The starting design was a helical minibinder of 91 residues, modelled against an Immunity MXAN-0049 protein domain-containing protein from Vibrionaceae. Every structure and binding effect described here was computed, and none was measured.

Target sequence: MSIYQIRNINRHFKVLEHDPFQRAIDAGDDALLDRLYSEPIASKGLSDVWVEESVKFTAHDNTSIKIPDISVWGSFLVLTQRAVEVLKPYIGSDGELLPIVIDDEKFQAFNVMSFGEEDKASTKHEYIDGYPAGLESLNFIESSVTDKHVFKSLMQGGNLLYCDEKLKALCNKNDLRGVYFDLDLLDVFDY

Starting design: MDVKEWKKIKELLKVVEKNKDDAEKLKAYLKKVHEEDPDLSGQAEAMYKILDAKSEERVKKHFRRLLKQHPIFYDDYPEAYLVFKLAEKNL

Co-folded model of the target and the binder:
Amino acid sequence: MSIYQIRNINRHFKVLEHDPFQRAIDAGDDALLDRLYSEPIASKGLSDVWVEESVKFTAHDNTSIKIPDISVWGSFLVLTQRAVEVLKPYIGSDGELLPIVIDDEKFQAFNVMSFGEEDKASTKHEYIDGYPAGLESLNFIESSVTDKHVFKSLMQGGNLLYCDEKLKALCNKNDLRGVYFDLDLLDVFDY
Amino acid sequence: MDVKEWKKIKELLKVVEKNKDDAEKLKAYLKKVHEEDPDLSGQAEAMYKILDAKSEERVKKHFRRLLKQHPIFYDDYPEAYLVFKLAEKNL
Repeated sequence: MSIYQIRNINRHFKVLEHDPFQRAIDAGDDALLDRLYSEPIASKGLSDVWVEESVKFTAHDNTSIKIPDISVWGSFLVLTQRAVEVLKPYIGSDGELLPIVIDDEKFQAFNVMSFGEEDKASTKHEYIDGYPAGLESLNFIESSVTDKHVFKSLMQGGNLLYCDEKLKALCNKNDLRGVYFDLDLLDVFDY
Repeated sequence: MDVKEWKKIKELLKVVEKNKDDAEKLKAYLKKVHEEDPDLSGQAEAMYKILDAKSEERVKKHFRRLLKQHPIFYDDYPEAYLVFKLAEKNL
């Protein structure tokens, strides 16, 4: 079973770089800030505190004009309406759709709430000068992810998004653009 | 973490962006923050170690350490990647 890391294509596509914490910071709302900061690991859902914000995409340079159908924003997938129609029947049990307006158009932020279980025997931790430096290898227990299509890793802190082969194939079949699917589950370096 | 600490992180990140082309100036600033601000001491030390690393392998490992210790720096605050890019440039 092939598992992929979902990663933004940083060329030719715009990306969402809105600070998800800015509303809590502006309001001086420590409880909201803590709720938003903890969500990647806690995965309790955000629907009761979510506000449909109006935000903007960022272009990496002046030639990046394409709007992604699917892109990563923290622990969320940002989806066009077309992407939602294609993907929701497949990923709907792995999280929740939250409304967001980007460049005056309606999108959904899909809060990924599913976790895969890491195989502790084959997953190795990395260190630098005695400090934990993430993982050297990562394997998921196959039975823990067979019924999930997009999911996170607690050992990775809930900040990287993973998917199965069927999600990759569905995006390709329906020409949903904005991301690539990386077999390197540990890469965090910008290309 | 509370709003007050968060605002301190954003101010640190503004200095990182302002100095994205000057590794020695940024290292001096980060060393000062590490020594003087208990709330940012860990973040500043980790960023300093990235810039002070002498090989690509050590730059990458220290960057992974920063992300592990302070997960907020994955995609929410891309200024952390400026530290990584500056460190690679100065190898």

The binder's first helix laid Val3 and Trp6 against a largely hydrophobic patch formed by target Phe21, Ile25, Leu33 and Tyr37, while its Lys10 reached target Asp19 and Gln22. Its fourth helix, rich in lysine and arginine, ran along the target from Glu126 to Gly134. Binder Phe63, Leu67, Tyr74 and Phe84 gathered around a target loop bearing Val188 and Phe189. This served as the first working design, and each mutant was built from, and compared with, the working design of the moment.

The mutant carrying V3S, W6A and R58Y was predicted to underperform the working design by a wide margin. It could not be placed reliably on the target. Binder Val3 and Trp6 had covered the patch around target Ile25, and binder Arg58 had formed a salt bridge with target Asp129. Losing either the nonpolar bulk or the charge could have been responsible.

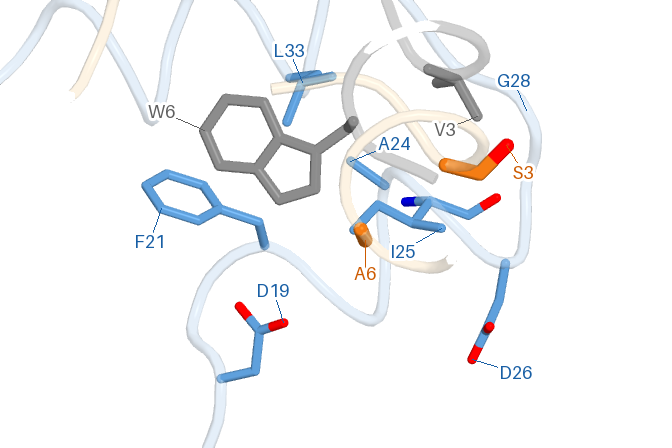
V3S and W6A, laid onto the earlier design's pose near target Phe21, Ile25 and Leu33, with old side chains gray, new ones orange and target residues blue. Here and below, any dashes link polar atoms that lie close in one sampled model; the text goes by what most predictions agree on, which may be fewer bonds.

Together, V3A, K61N and F63K hurt predicted binding severely, leaving the binder's position uncertain. Asparagine could not replace the salt bridge from binder Lys61 to target Glu126, and F63K put a charge where a ring had rested on target Val188 and Phe189. Both are plausible costs, as is the smaller side chain facing target Ile25.

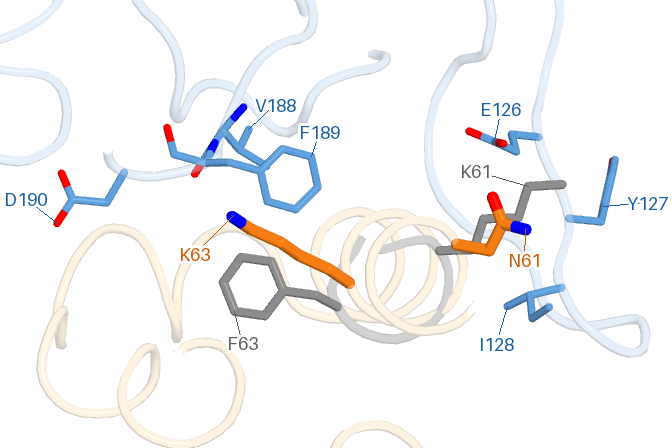
K61N and F63K, laid onto the earlier design's pose, with target Glu126, Ile128, Val188 and Phe189.

The V59I, H70Y and Y77R mutant was computed to be a much weaker binder. Binder positions 59 and 70 made no lasting contact before or after. Binder Tyr77 had hydrogen-bonded to target Asp19, whereas arginine, despite its complementary charge, found no steady partner. The binder also shifted, and its first helix lost contacts with target Gly28, Asp30 and Leu33.

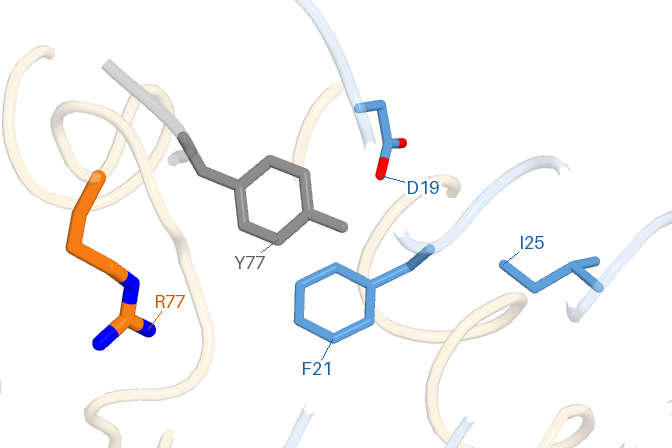
Y77R, with target Asp19, Phe21 and Ile25.

For K10E, R58F and F84L, the prediction was strongly unfavorable, and no dependable complex emerged. Binder Lys10 and Arg58 had paired with target Asp19 and Asp129, respectively. Both positive charges were now gone, and the new glutamate would be expected to repel the nearby aspartate. F84L also removed a ring that had lain against target Phe189, so the blame could not be apportioned.

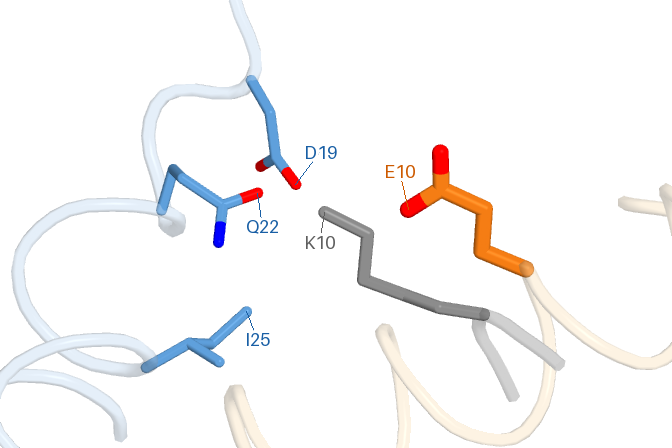
K10E, laid onto the earlier design's pose beside target Asp19, Gln22 and Ile25.

With W6V, P38E and Y74S, the binder fell short of the working design in predicted binding. Its Val6 still touched target Leu33 and Tyr37 but lacked tryptophan's reach to Phe21 and Ile25. Its Ser74 kept target Asn159 while giving up Leu160 and Val188, and position 38 had no steady contact as either residue. Reduced hydrophobic coverage may explain the decline, though the first helix also rearranged its contacts.

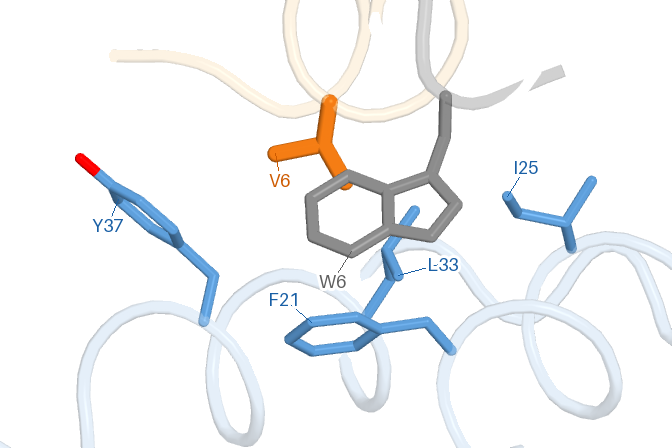
W6V, with target Phe21, Ile25, Leu33 and Tyr37.

The single mutation K10G did great harm to predicted binding, and the mutant had no well-defined placement. Glycine removed the side chain that had made a salt bridge to target Asp19 and a hydrogen bond to target Gln22. It also tends to destabilize helices, so the loss may reflect both a missing charge pair and a less stable first helix.

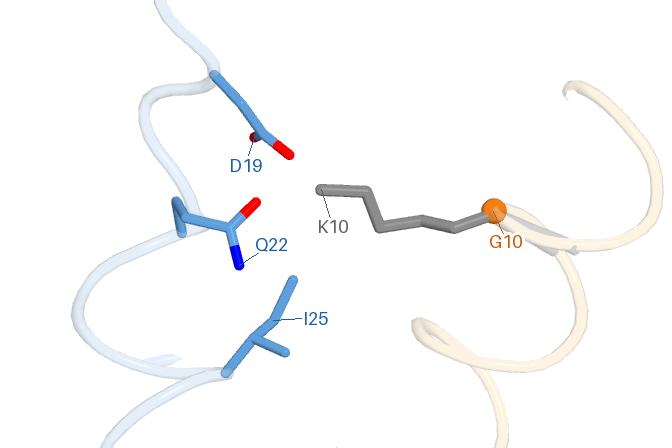
K10G, laid onto the earlier design's pose, with target Asp19, Gln22 and Ile25.

The Q69W mutant was modelled as by far the weaker binder. Binder Gln69 had only grazed target Tyr131, yet with tryptophan there no trustworthy arrangement of the complex was found. The large ring may have been hard to accommodate, but so slight an original contact does not explain the result.

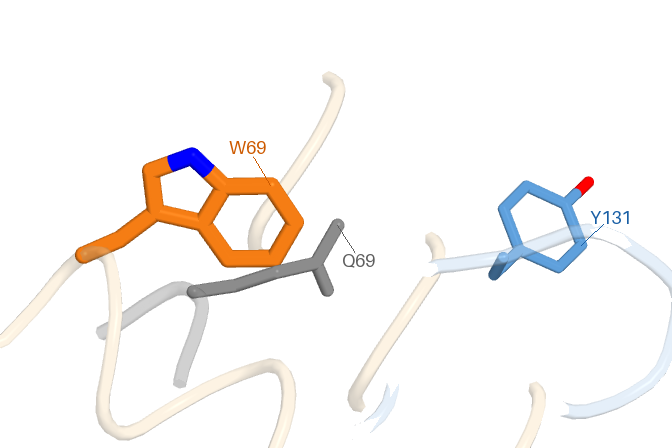
Q69W beside target Tyr131.

D2T was evaluated next, and the prediction was favorable. Binder Asp2 had merely brushed target Asp30 and Leu33, whereas threonine settled against Asp30. Binder Met1 gained a backbone hydrogen bond to target Asp34, although binder Lys10 lost its bond to target Gln22. Removing a negative charge beside these acidic residues probably eased repulsion. This mutant became the working design.

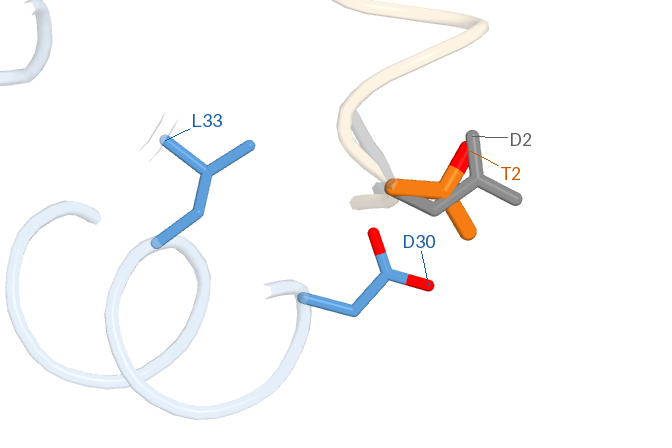
D2T, with target Asp30 and Leu33.

Carrying R64K, the binder roughly matched the working design in predicted binding. Like arginine, lysine lay against target Ala133 and Phe189, but it hydrogen-bonded to the target backbone at Leu135 instead of Leu186. It also formed a salt bridge with target Glu126 as binder Lys61 lost its own. The exchanges seem to have cancelled, and the working design stayed as it was.

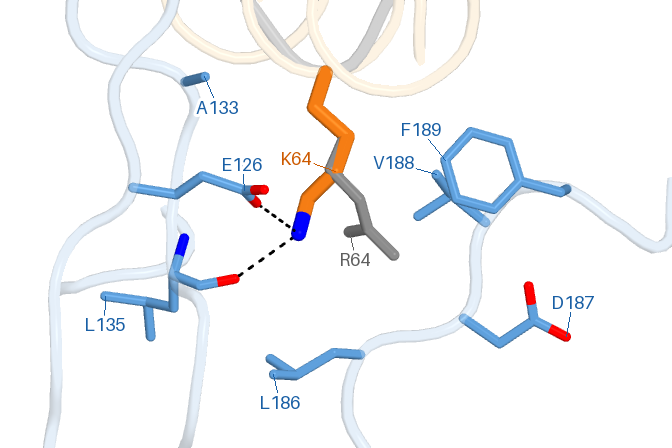
R64K among target Glu126, Ala133, Leu135, Leu186 and Phe189.

The combination of F63N, R64I and F84Y sharply reduced predicted binding and gave no reliable bound structure. All the original side chains had touched target Phe189. Asparagine and tyrosine brought polar groups to this hydrophobic site, and isoleucine could not reproduce arginine's hydrogen bond to the backbone of target Leu186. A poorer fit around the loop was the likely cause.

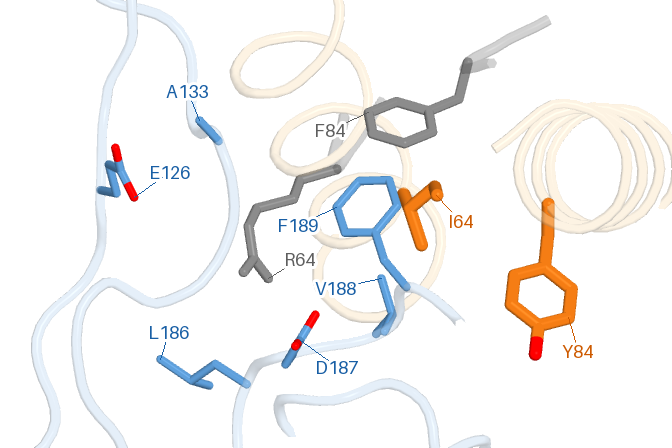
R64I and F84Y, with target Ala133, Leu186, Val188 and Phe189.

The T2S, R64K and P78N mutant was predicted to be the stronger binder. Binder Pro78 had scarcely reached target Glu17, but asparagine, whose amide can donate a hydrogen bond, made one to it. Binder Lys64 again engaged target Glu126 and Leu135, while binder Ser2 only skimmed target Asp30 and Leu33. Because R64K alone had been neutral, the bond to Glu17 is an appealing explanation, but N78N was not tested alone. All three mutations passed into the working design.

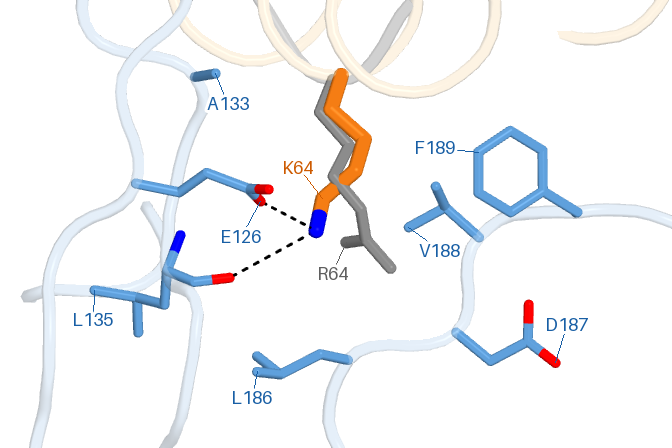
R64K, with target Glu126, Leu135 and Phe189.

For S2T, I72M and F84V, the computed effect was about neutral. Binder Thr2 regained its contact with target Asp30, and binder Met72 kept target Tyr37 but lost Phe21. Valine at binder position 84 no longer reached target Phe189. New contacts from binder Lys60 and Glu88 to target Tyr191 may have compensated. None of these mutations was kept.

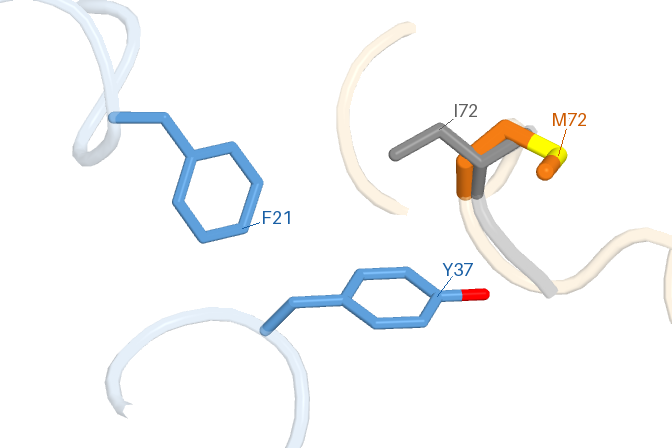
I72M, with target Phe21 and Tyr37.

The binder bearing R65Y fell far below the working design in predicted binding. Its Arg65 had stretched across target Ile128, Tyr131 and Ala133, and of these tyrosine touched only Tyr131. Nearby, binder Lys64 lost its bond to target Leu135, and binder Lys68 left target Pro132 and Ala133. The rigid ring apparently could not follow this strand surface as the long, flexible arginine had.

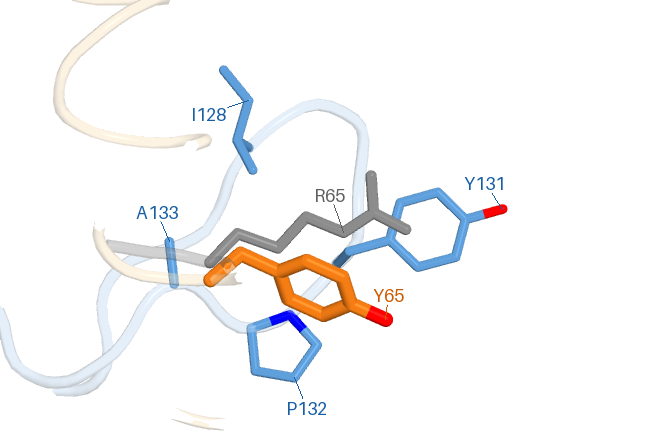
R65Y, with target Ile128, Tyr131, Pro132 and Ala133.

Introducing V3S, K60I and K61I hurt predicted binding badly, and the mutant's placement was unresolved. Serine put a small polar group where binder Val3 had met target Ile25. Binder Lys60 had leaned on target Phe189, and binder Lys61 on target Glu126 and Ile128. Shorter, branched, uncharged isoleucines may have been poor substitutes, though the separate effects remained unknown.

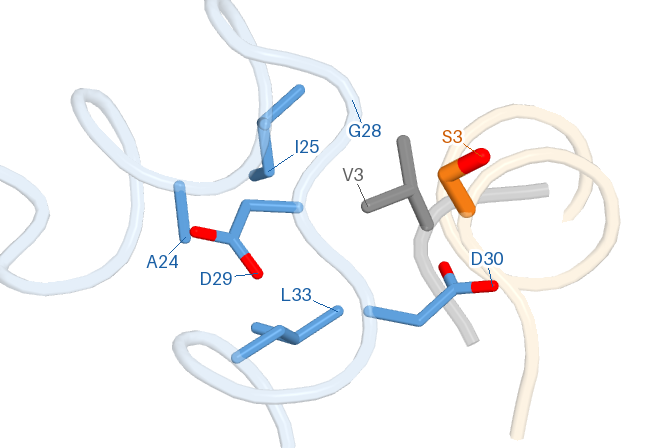
V3S, laid onto the earlier design's pose near target Ile25, Gly28 and Asp30.

The R65I mutant was the weaker binder by computation, with a smaller loss than R65Y. Isoleucine preserved the contacts with target Ile128, Tyr131 and Ala133, but binder Arg58 and His62 parted from target Ile128, and binder Lys61 from target Glu126. Touching the same partners was thus not enough, which suggests that arginine's length or charge helped seat the fourth helix.

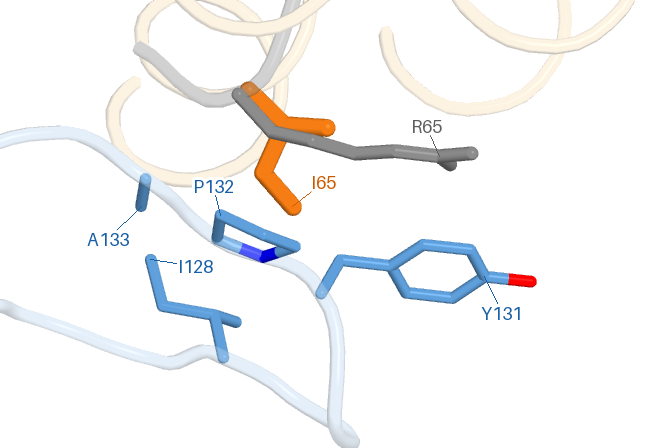
R65I, with target Ile128, Tyr131 and Ala133.

W6V, K64R and D76Y were assessed together, and the prediction was favorable. Binder Asp76 had no stable contact in the working design, whereas tyrosine hydrogen-bonded to target Asp19 and rested on Phe21, also removing a negative charge near that aspartate. Binder Val6 touched only target Leu33, while the restored Arg64 returned to the backbone of target Leu186. The new tyrosine may have covered surface vacated by tryptophan, but no mutant isolated its contribution. This became the working design.

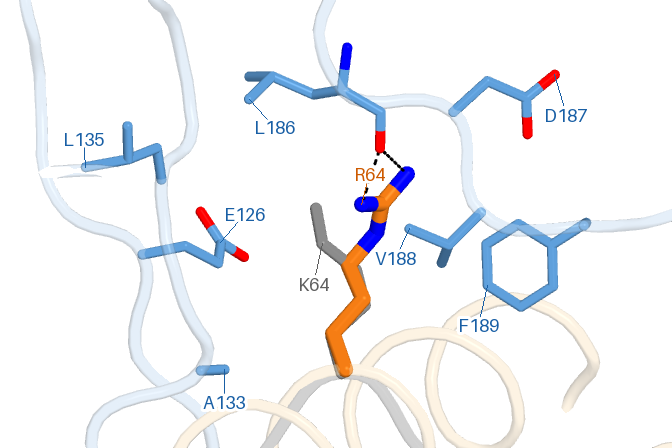
K64R, with target Ala133, Leu186, Val188 and Phe189.

With S2T, K60R and N78D, the binder was predicted to be about level with the working design. Its Thr2 lay against target Asp30, and its Arg60 met target Phe189 as lysine had. Aspartate at binder position 78 lost the hydrogen bond to target Glu17 and only grazed target His60, so that bond was either modest in value or offset by the other changes. These mutations were not adopted.

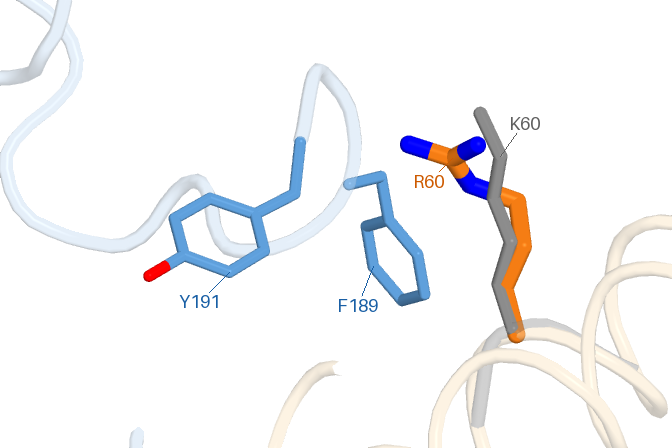
K60R, with target Phe189 and Tyr191.

The best design overall was therefore the one produced by W6V, K64R and D76Y. It differed from the start by D2S, W6V, D76Y and P78N, and was predicted to bind far better, with a confidently modelled interface.

Final design: MSVKEVKKIKELLKVVEKNKDDAEKLKAYLKKVHEEDPDLSGQAEAMYKILDAKSEERVKKHFRRLLKQHPIFYDYYNEAYLVFKLAEKNL

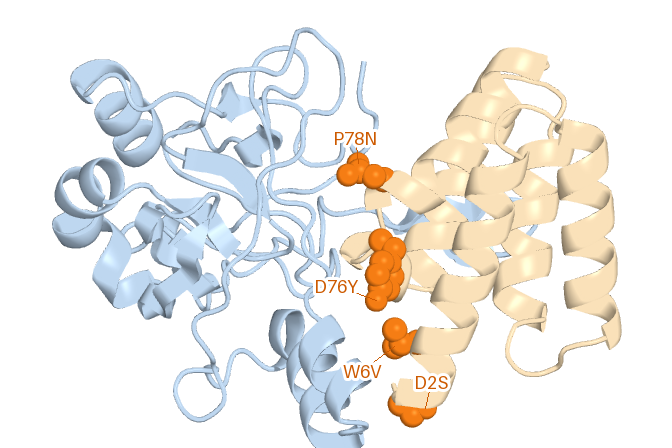
The whole final complex, with the target pale blue, the binder pale orange and side chains that differ from the start as orange spheres.

Along the target's acidic helical face, the predictions favored a small uncharged residue, serine or threonine, at binder position 2 near target Asp30, and lysine at binder position 10 opposite target Asp19. Single mutations supported threonine and lysine directly. Combinations also favored binder Tyr76 against target Asp19 and Phe21, alongside which valine sufficed at position 6, and, less certainly, binder Asn78 beside target Glu17. Every mutant that replaced binder Val3 fared much worse, although each carried other mutations.

Elsewhere, the predictions favored binder Arg65 across target Ile128, Tyr131 and Ala133, and a long basic residue, arginine or lysine, at binder position 64. Combined mutations suggested keeping binder Phe63 against target Val188 and Phe189, and positive charges at binder positions 58 and 61 near target Asp129 and Glu126, whereas binder Phe84 was replaceable in one setting. In the binder, the predictions argued against an acid at position 2, loss of lysine at 10, polar residues at 63, tyrosine or isoleucine at 65, and tryptophan at 69.